The target is a thiol:disulfide interchange protein DsbD N-terminal domain-containing protein from Acidobacteriota.

Target sequence: MKSFTFWKLRGAVRTVPLLAASLLSFGQNNVLSVTPPEKVTAKAGTTIEVKLSVHVRPGYHINSNQPSDEYLIPLKLSWDPGSLSGAPTSFYPKPSMEKYSFSEKPLSVYTGDFEITTRFGIKDSASSGPATIPGKLRYQACTDRLCLPPKTVEIQLPIEIVK

Starting minibinder sequence: DEDEFERLEEMFRFLKRKMEEAKRQDFPDKEEKKEQIFWIMANARMLKGALKRLKRRGGVDGRKVQRLLNRVERVFRHLQRMERNI

The predicted pose of the binder on its target:
Amino acid sequence: MKSFTFWKLRGAVRTVPLLAASLLSFGQNNVLSVTPPEKVTAKAGTTIEVKLSVHVRPGYHINSNQPSDEYLIPLKLSWDPGSLSGAPTSFYPKPSMEKYSFSEKPLSVYTGDFEITTRFGIKDSASSGPATIPGKLRYQACTDRLCLPPKTVEIQLPIEIVK
Amino acid sequence: DEDEFERLEEMFRFLKRKMEEAKRQDFPDKEEKKEQIFWIMANARMLKGALKRLKRRGGVDGRKVQRLLNRVERVFRHLQRMERNI
């Protein structure tokens, strides 16, 4: 007398992480991408400039760092250099003023490819050797019909401090 | 025209739904709640502008457009109260 134990196979398809992947494929990460910054070498006690390359998917625009409407969320690049640097300063390119079907006034925006330059004043007391400066790029992308929720891209800036 | 009005009406329903969701949501901090409310308000203001342009252009019943404008305004005022209560 032999019994079959195959009744458990029907329940084995419980591992379905694909549904979460489908929801995430709504394309939030596809609208804006940041080229990972290359490692920089900085002498302690000097000022350096670091350029961050940003790409905006065609069909979208990003609010500038000074949007024309109080409810639009500005582009903001922040860095946390810790003890390596004083407060960094970011410089944004000149935005385009564009008229969209949803807006009565032109909007201050970025499209396509652009760069944000950040100046770091590396302290004399900065420890030599390799380090990483974490950064965040907060942005709001819009189409010609609606603005999307704001998003944040996490960035890592590899840096080598020398004497 | 009528296709544009239908699209704007869908946008209104979407924004109203997002406002209702934000009313029920617990946010981790006040700044995140403010940004979510601002996001909806920005779109509502843009929707209002589009409806005003549609009304000026004609080709759709102006009273129908005005009724949707009034609904957008009520949602916007509700969002303002939500912001004040952060």
């Amino acid at each position: 007398m032999k019994s079959f134990t195959f009744w458990k196979l029907r329940g084995a398809v419980r591992t379905v992480p694909l549904l979460a992947a489908s929801l995430l494929s709504f394309g939030q990460n596809n609208v804006l991408s940041v080229t990972p910054p290359e490692k920089v070498t900085a002498k302690a006690g000097t000022t350096i400039e670091v350029k961050l390359s940003v790409h905006v998917r065609p069909g979208y625009h990003i609010n500038s760092n000074q949007p024309s409407d109080e409810y639009l969320i500005p582009l903001k690049l922040s860095w946390d250099p810790g003890s390596l640097s004083g407060a960094p300063t970011s410089f944004y390119p000149k935005p385009s003023m564009e008229k969209y079907s949803f807006s009565e006034k032109p909007l201050s925006v970025y499209t396509g490819d652009f760069e944000i330059t950040t100046r770091f004043g590396i302290k004399d007391s900065a420890s030599s050797g390799p380090a990483t400066i974490p950064g965040k790029l907060r942005y709001q992308a819009c189409t010609d019909r609606l603005c999307l929720p704001p998003k944040t891209v996490e960035i890592q800036l590899p840096i080598e401090i020398v004497k | 025209d009528e296709d544009e009005f239908e699209r704007l009406e869908e946008m209104f329903r979407f924004l109203k739904r997002k406002m209702e969701e934000a009313k029920r949501q617990d946010f981790p901090d006040k700044e995140e709640k403010k940004e979510q409310i601002f996001w909806i308000m920005a779109n509502a203001r843009m929707l209002k502008g589009a409806l005003k342009r549609l009304k000026r252009r004609g080709g759709v019943d102006g009273r129908k457009v005005q009724r949707l404008l009034n609904r957008v305004e009520r949602v916007f005022r509700h969002l303002q109260r939500m912001e004040r209560n952060i």

All structures and binding effects described here are computed; none were measured.

Step 1. What happens when the starting binder, the first template, takes alanine in place of Gly49 and methionine in place of Arg53? On helix 2, Gly49 grazes target Phe102, while Arg53 rests against target Ser101 and hydrogen-bonds to its backbone.

Prediction: Computed binding is about level, so the template stays. Met53 still meets Ser101 without the hydrogen bond, suggesting that this bond matters little.

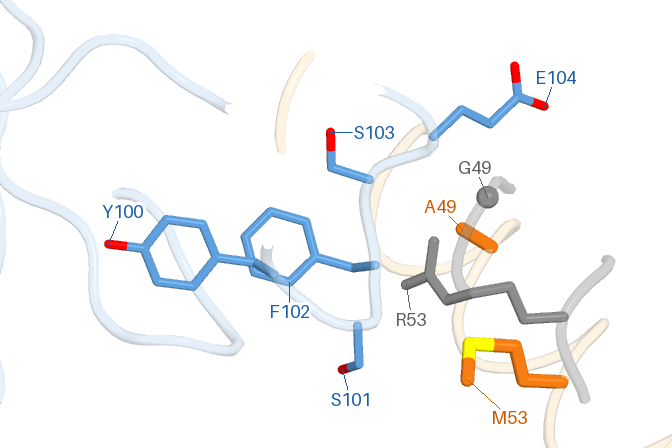
Met53 and Ala49 near target Ser101 and Phe102, with old side chains gray, new ones orange and target residues blue. In every panel, a dashed line is a polar contact in that particular model; some don't hold up in repeat predictions, and the text doesn't count them.

Step 2. How does tyrosine fare in place of Trp39? This helix 2 tryptophan lies against the target's Leu148, Pro149 and Pro150 and hydrogen-bonds to the backbone of Cys147 and Leu148.

Prediction: Predicted affinity increases, and Tyr39 joins the template. It contacts Cys147, Leu148 and Pro149 without those hydrogen bonds, so the smaller ring may simply fit this loop better.

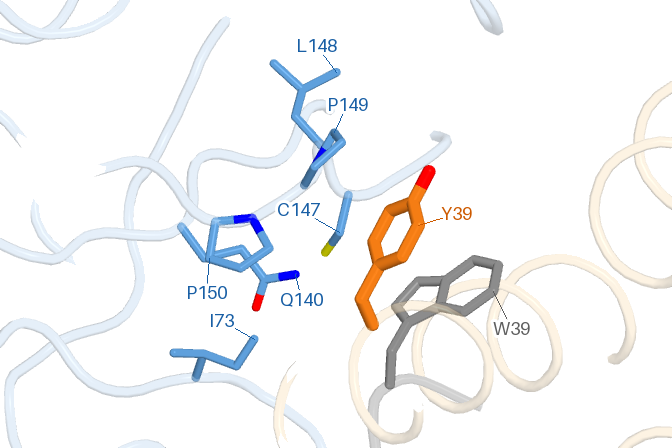
Tyrosine in place of Trp39, beside target Cys147 to Pro150.

Step 3. What about leucine in place of Tyr39 and tyrosine in place of Gln80? Tyr39 covers target Cys147 to Pro149; Gln80, on helix 3, just brushes target Tyr71.

Prediction: The pair is predicted to destabilize the complex greatly and is dropped. Leu39 keeps the loop contacts and adds target Phe26, but the binder shifts and Tyr80 finds no steady partner. Losing the ring at 39 may be responsible, though either substitution could be.

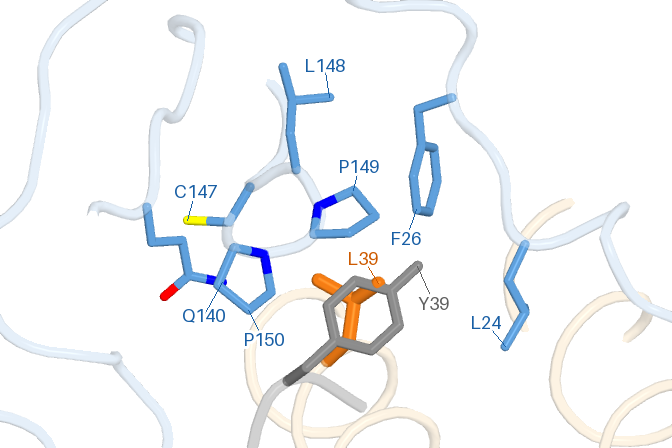
Leucine in place of Tyr39, with target Phe26 and Cys147 to Pro150.

Step 4. Suppose isoleucine goes in place of both Met41 and Ala42, helix 2 neighbors that lean on target Tyr71. What follows?

Prediction: This is predicted to improve binding, and both are kept. Each still touches Tyr71, and Ile42 also reaches target Leu72 and Cys147. The larger nonpolar group probably fills space that alanine left empty, although the two substitutions cannot be separated.

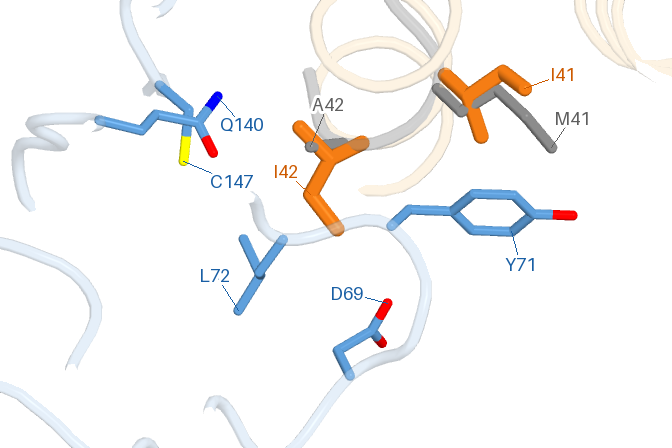
Isoleucines in place of Met41 and Ala42, near target Tyr71, Leu72 and Cys147.

Step 5. What does isoleucine do in place of both Met46 and Leu69? Binder Met46 sits against the target's Phe102, Arg145 and Leu146, whereas binder Leu69, on helix 3, has no lasting target contact.

Prediction: Computed binding goes up, and both enter the template. Neither position changes partners. Elsewhere, target Tyr71 hydrogen-bonds to binder Gln80 instead of Glu83 and loses touch with Ile42. These contacts do not clearly explain the gain.

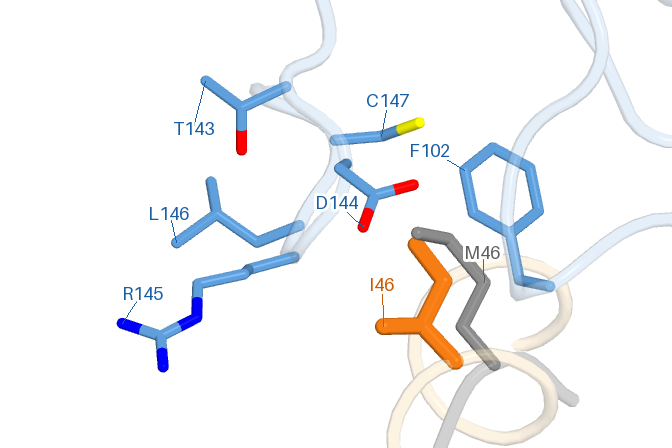
Isoleucine in place of Met46, near target Phe102, Arg145 and Leu146.

Step 6. What comes of arginine in place of Glu35 and alanine in place of Arg45? On helix 2, Glu35 touches target Ile73 and forms a salt bridge with Arg138; Arg45 pairs with target Asp69 and lies along Tyr71.

Prediction: Predicted affinity decreases sharply, and the template stands. No reliable binding arrangement emerges. Plausibly, Arg35 repels Arg138 while Ala45 leaves Asp69 without its partner.

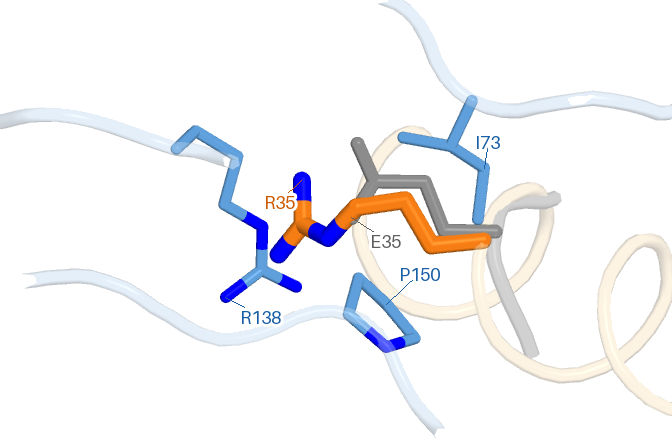
Arginine in place of Glu35, overlaid on the template's pose near target Ile73 and Arg138.

Step 7. How does the binder respond to phenylalanine in place of Tyr39 and aspartate in place of Arg45? The old residues meet target Cys147 to Pro149, and Asp69 and Tyr71, respectively.

Prediction: The pair is expected to hurt and is discarded. Phe39 loses Cys147, and Asp45 brings negative charge close to Asp69. Repulsion is a likely cause, but the missing hydroxyl may contribute.

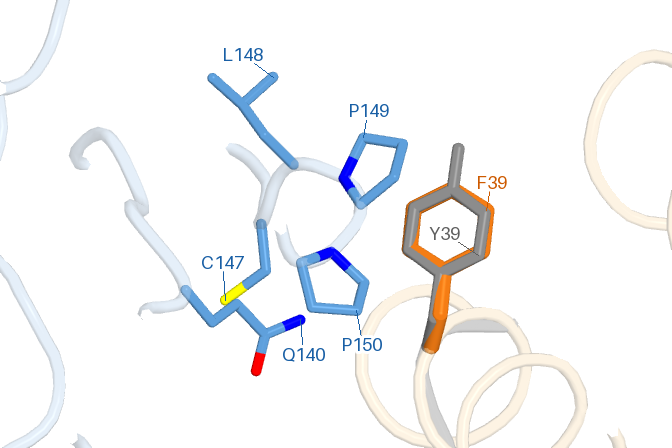
Phenylalanine in place of Tyr39, beside target Cys147 to Pro150.

Step 8. What if the binder takes glutamine in place of Met11, lysine in place of Tyr39 and glutamate in place of Ile41? Met11, on helix 1, grazes target Arg145, Tyr39 covers Cys147 to Pro149, and Ile41 touches Tyr71.

Prediction: Computed binding goes down, so none is kept. The binder docks differently, with Gln11 hydrogen-bonding to target Ser101 and the Arg145 backbone. Lys39 only skims the loop and Glu41 loses Tyr71, suggesting that charged groups suit these largely nonpolar surfaces poorly.

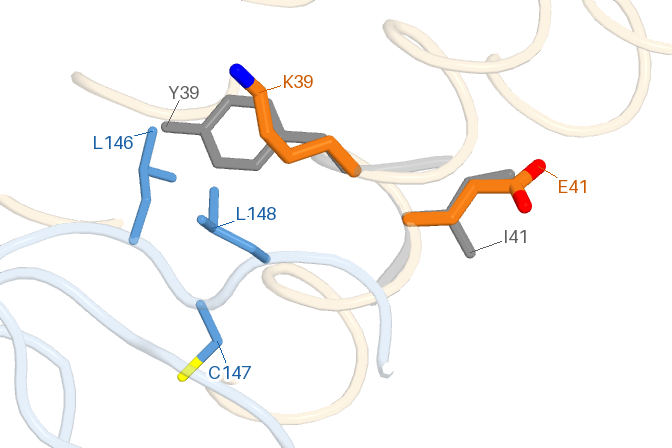
Lysine in place of Tyr39 and glutamate in place of Ile41, with target Leu146 to Leu148 and the old binder overlaid on the new pose.

Step 9. What is the effect of phenylalanine in place of Glu35 and serine in place of Arg53? Glu35 contacts target Ile73 and Arg138, and Arg53 rests on target Ser101.

Prediction: Predicted affinity hardly moves, nor does the template change. Phe35 lies against Ile73 and Arg138, perhaps making up for the lost salt bridge. Ser53 loses contact, so that position again looks dispensable.

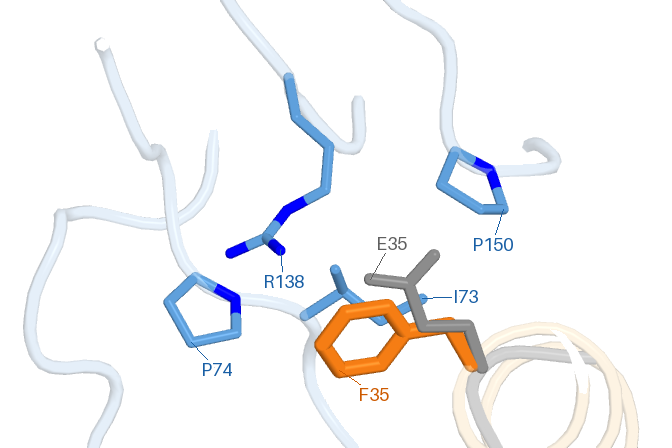
Phenylalanine in place of Glu35, near target Ile73 and Arg138.

Step 10. Where do tyrosine in place of Phe38 and lysine in place of Tyr39 lead? These adjacent helix 2 rings contact target Tyr71 and Cys147 to Pro149, respectively.

Prediction: They are predicted to impair binding severely and are set aside. The binder has no dependable placement. Trading a ring for a charge at 39 is a plausible cause, though Tyr38 may share the blame.

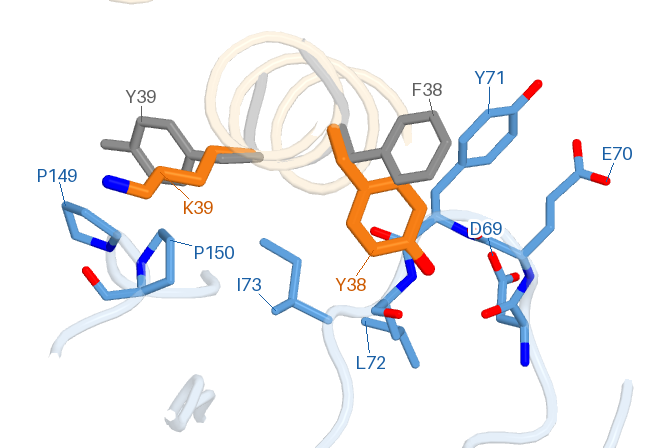
Tyrosine in place of Phe38 and lysine in place of Tyr39, overlaid on the template's pose near target Tyr71 and Pro149.

Step 11. And lysine in place of Tyr39 with serine in place of Arg45? Tyr39 lies on target Cys147 to Pro149, while Arg45 engages Asp69 and Tyr71.

Prediction: Computed binding falls steeply, and the template is retained. No convincing complex forms, probably because ring packing and a salt bridge are removed together.

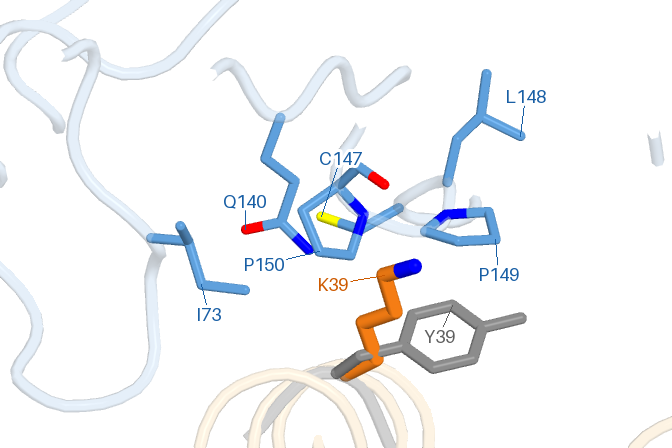
Lysine in place of Tyr39, overlaid on the template's pose beside target Cys147 to Pro150.

Step 12. What results from glycine in place of Asp26, lysine in place of Arg45 and phenylalanine in place of Ile46? Asp26 lies in a binder loop without steady target contact. Arg45 meets target Asp69 and Tyr71, and Ile46 meets Phe102, Arg145 and Leu146.

Prediction: The set is predicted to stabilize the complex and becomes the template. Lys45 preserves the Asp69 salt bridge, Phe46 settles against Phe102 and Ser103, and Gly26 makes no contact. Binder Glu32 now pairs with target Arg138, and Met11 reaches Leu146. These additions may help, but no single substitution can be credited.

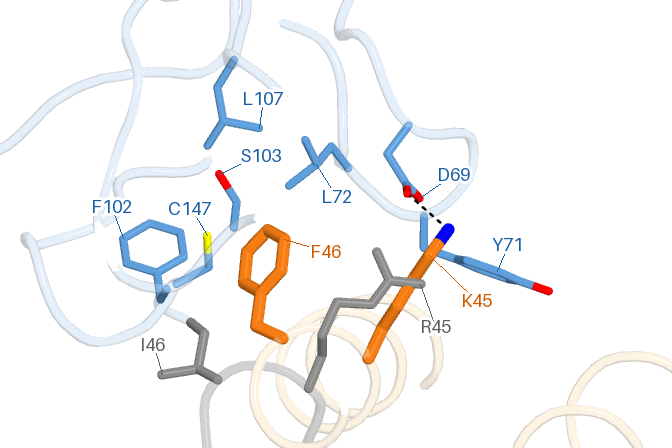
Phenylalanine in place of Ile46 and lysine in place of Arg45, near target Asp69, Phe102 and Ser103.

Step 13. What happens with methionine in place of Asp3, arginine in place of Lys34 and isoleucine in place of Phe46? Of these, only Phe46 steadily touches the target, at Phe102 and Ser103.

Prediction: Computed binding stays about the same, and so does the template. Ile46 returns to Phe102, Arg145 and Leu146, while Met3 and Arg34 remain uninvolved. Position 46 apparently accepts either nonpolar shape.

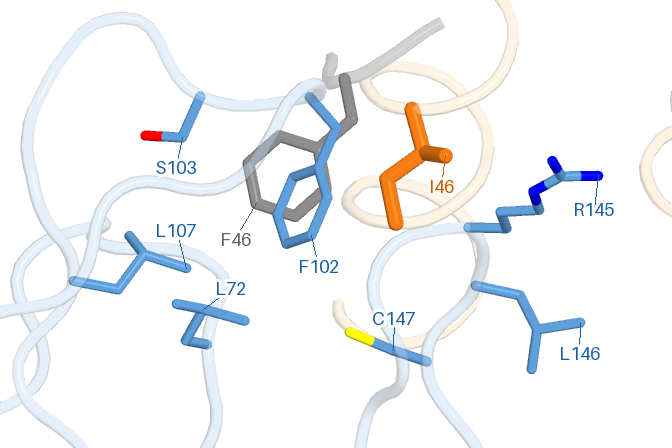
Isoleucine in place of Phe46, among target Phe102, Ser103, Arg145 and Leu146.

Step 14. How do methionine in place of Ile41 and arginine in place of Phe46 compare? Ile41 contacts target Tyr71, and Phe46 contacts Phe102 and Ser103.

Prediction: Predicted affinity decreases, so neither is adopted. Met41 keeps Tyr71; Arg46 touches Phe102 and hydrogen-bonds to the target's Thr143 backbone. Binder Arg53 and Gln80 lose their hydrogen bonds. Placing a charge against Phe102 may cost more than the new bond repays.

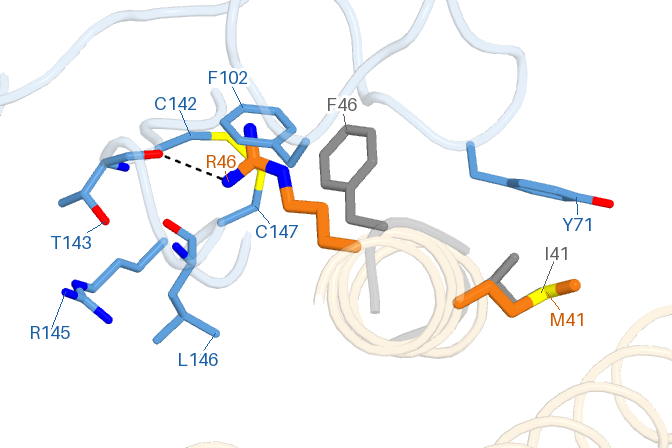
Arginine in place of Phe46 and methionine in place of Ile41, with target Tyr71, Phe102 and Thr143.

Step 15. What does tyrosine bring in place of both Phe38 and Ile41, which each press on target Tyr71?

Prediction: The pair is predicted to impair binding and is left behind. Both tyrosines still touch Tyr71, but binder Gln80 loses its hydrogen bond to it. The bulkier, more polar groups may crowd this spot.

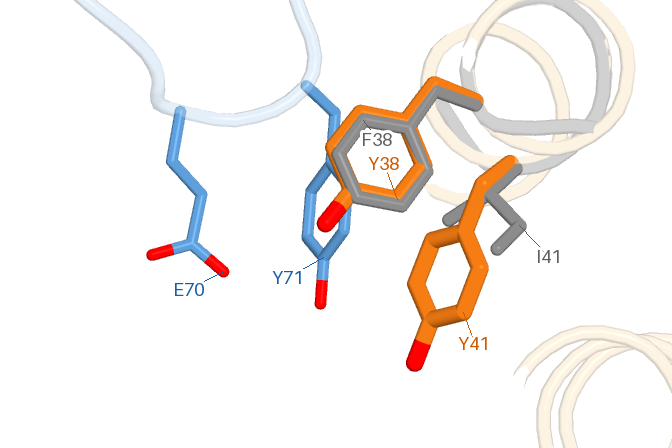
Tyrosines in place of Phe38 and Ile41, beside target Glu70 and Tyr71, with the old binder overlaid on the new pose.

Step 16. What of serine in place of Ala50, a helix 2 residue with no steady target partner?

Prediction: It is expected to be roughly neutral and is not kept. Ser50 only grazes target Ser101 and Phe102, probably too lightly to matter.

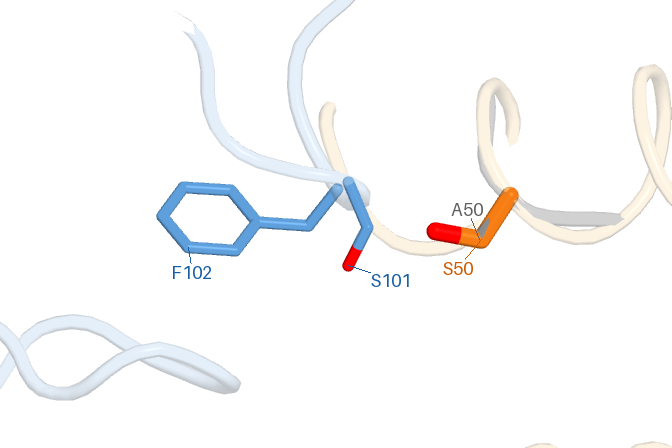
Serine in place of Ala50, near target Ser101 and Phe102, with the old binder overlaid on the new pose.

Step 17. What follows from leucine in place of Glu35 and methionine in place of both Gln36 and Ile41? Glu35 meets target Ile73 and Arg138, Gln36 meets Pro150, and Ile41 meets Tyr71.

Prediction: Predicted affinity is essentially unchanged, leaving the template intact. Leu35 lies against Ile73 and Arg138, Met36 loses Pro150, and Met41 keeps Tyr71. Binder Glu31 replaces Glu32 in pairing with Arg138, so neighboring acids seem able to substitute for one another.

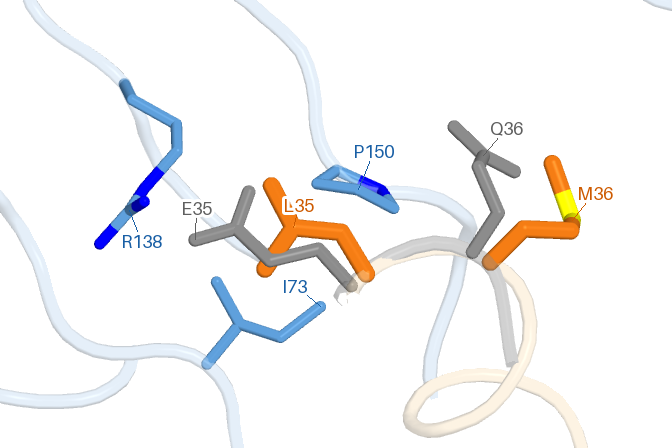
Leucine in place of Glu35 and methionine in place of Gln36, near target Ile73, Arg138 and Pro150, with the old binder overlaid on the new pose.

Step 18. What about arginine in place of Asn43 and leucine in place of Phe46? Asn43, on helix 2, nestles against target Cys147 and hydrogen-bonds to its backbone; Phe46 contacts Phe102 and Ser103.

Prediction: The pair is predicted to destabilize the complex strongly and is rejected. No trustworthy pose is found. Since position 46 accepts several nonpolar residues, the likelier cause is a long, charged arginine where a compact amide fitted, though this is not isolated.

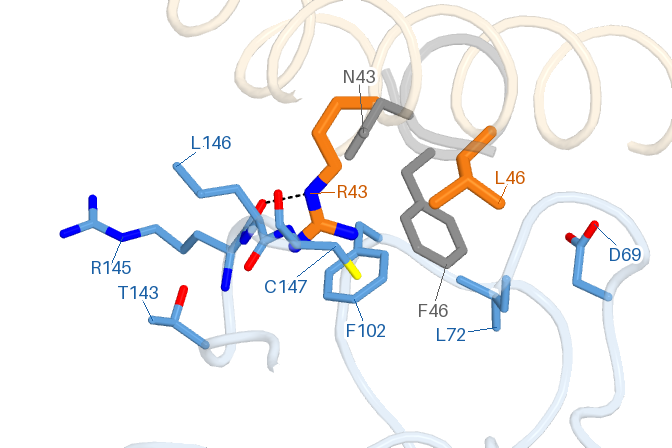
Arginine in place of Asn43 and leucine in place of Phe46, near target Phe102 and Cys147.

The best design is the template from step 12, carrying Gly26, Tyr39, Ile41, Ile42, Lys45, Phe46 and Ile69. Its predicted binding is far better than that of the start, and its interface is modelled with confidence.

Final sequence: DEDEFERLEEMFRFLKRKMEEAKRQGFPDKEEKKEQIFYIIINAKFLKGALKRLKRRGGVDGRKVQRLINRVERVFRHLQRMERNI

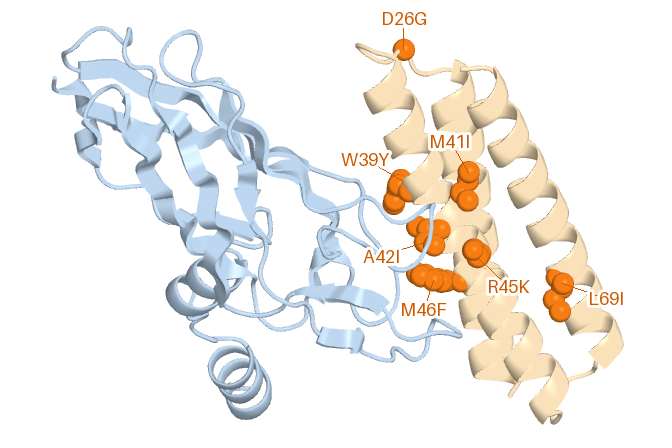
The final complex, target pale blue and binder pale orange, with side chains that differ from the start as orange spheres.

For this target, the predictions favor an interface carried by binder helix 2. They favor tyrosine at 39 against target Cys147 to Pro149, and nonpolar side chains around target Tyr71 and Leu72: phenylalanine at 38, isoleucine or methionine at 41, and isoleucine at 42. They also favor keeping Asn43 at the target's Cys147 backbone, lysine or arginine at 45 opposite target Asp69, and phenylalanine or isoleucine at 46 against target Phe102. Position 35, facing target Ile73 and Arg138, accepts glutamate or a nonpolar residue, while 49, 50 and 53 appear tolerant.

The predictions argue against charges at 39, 41 and 46, arginine at 35 or 43, loss of the positive charge at 45, and tyrosines at both 38 and 41. Each of these warnings comes from substitutions made in combination, so their individual costs remain uncertain.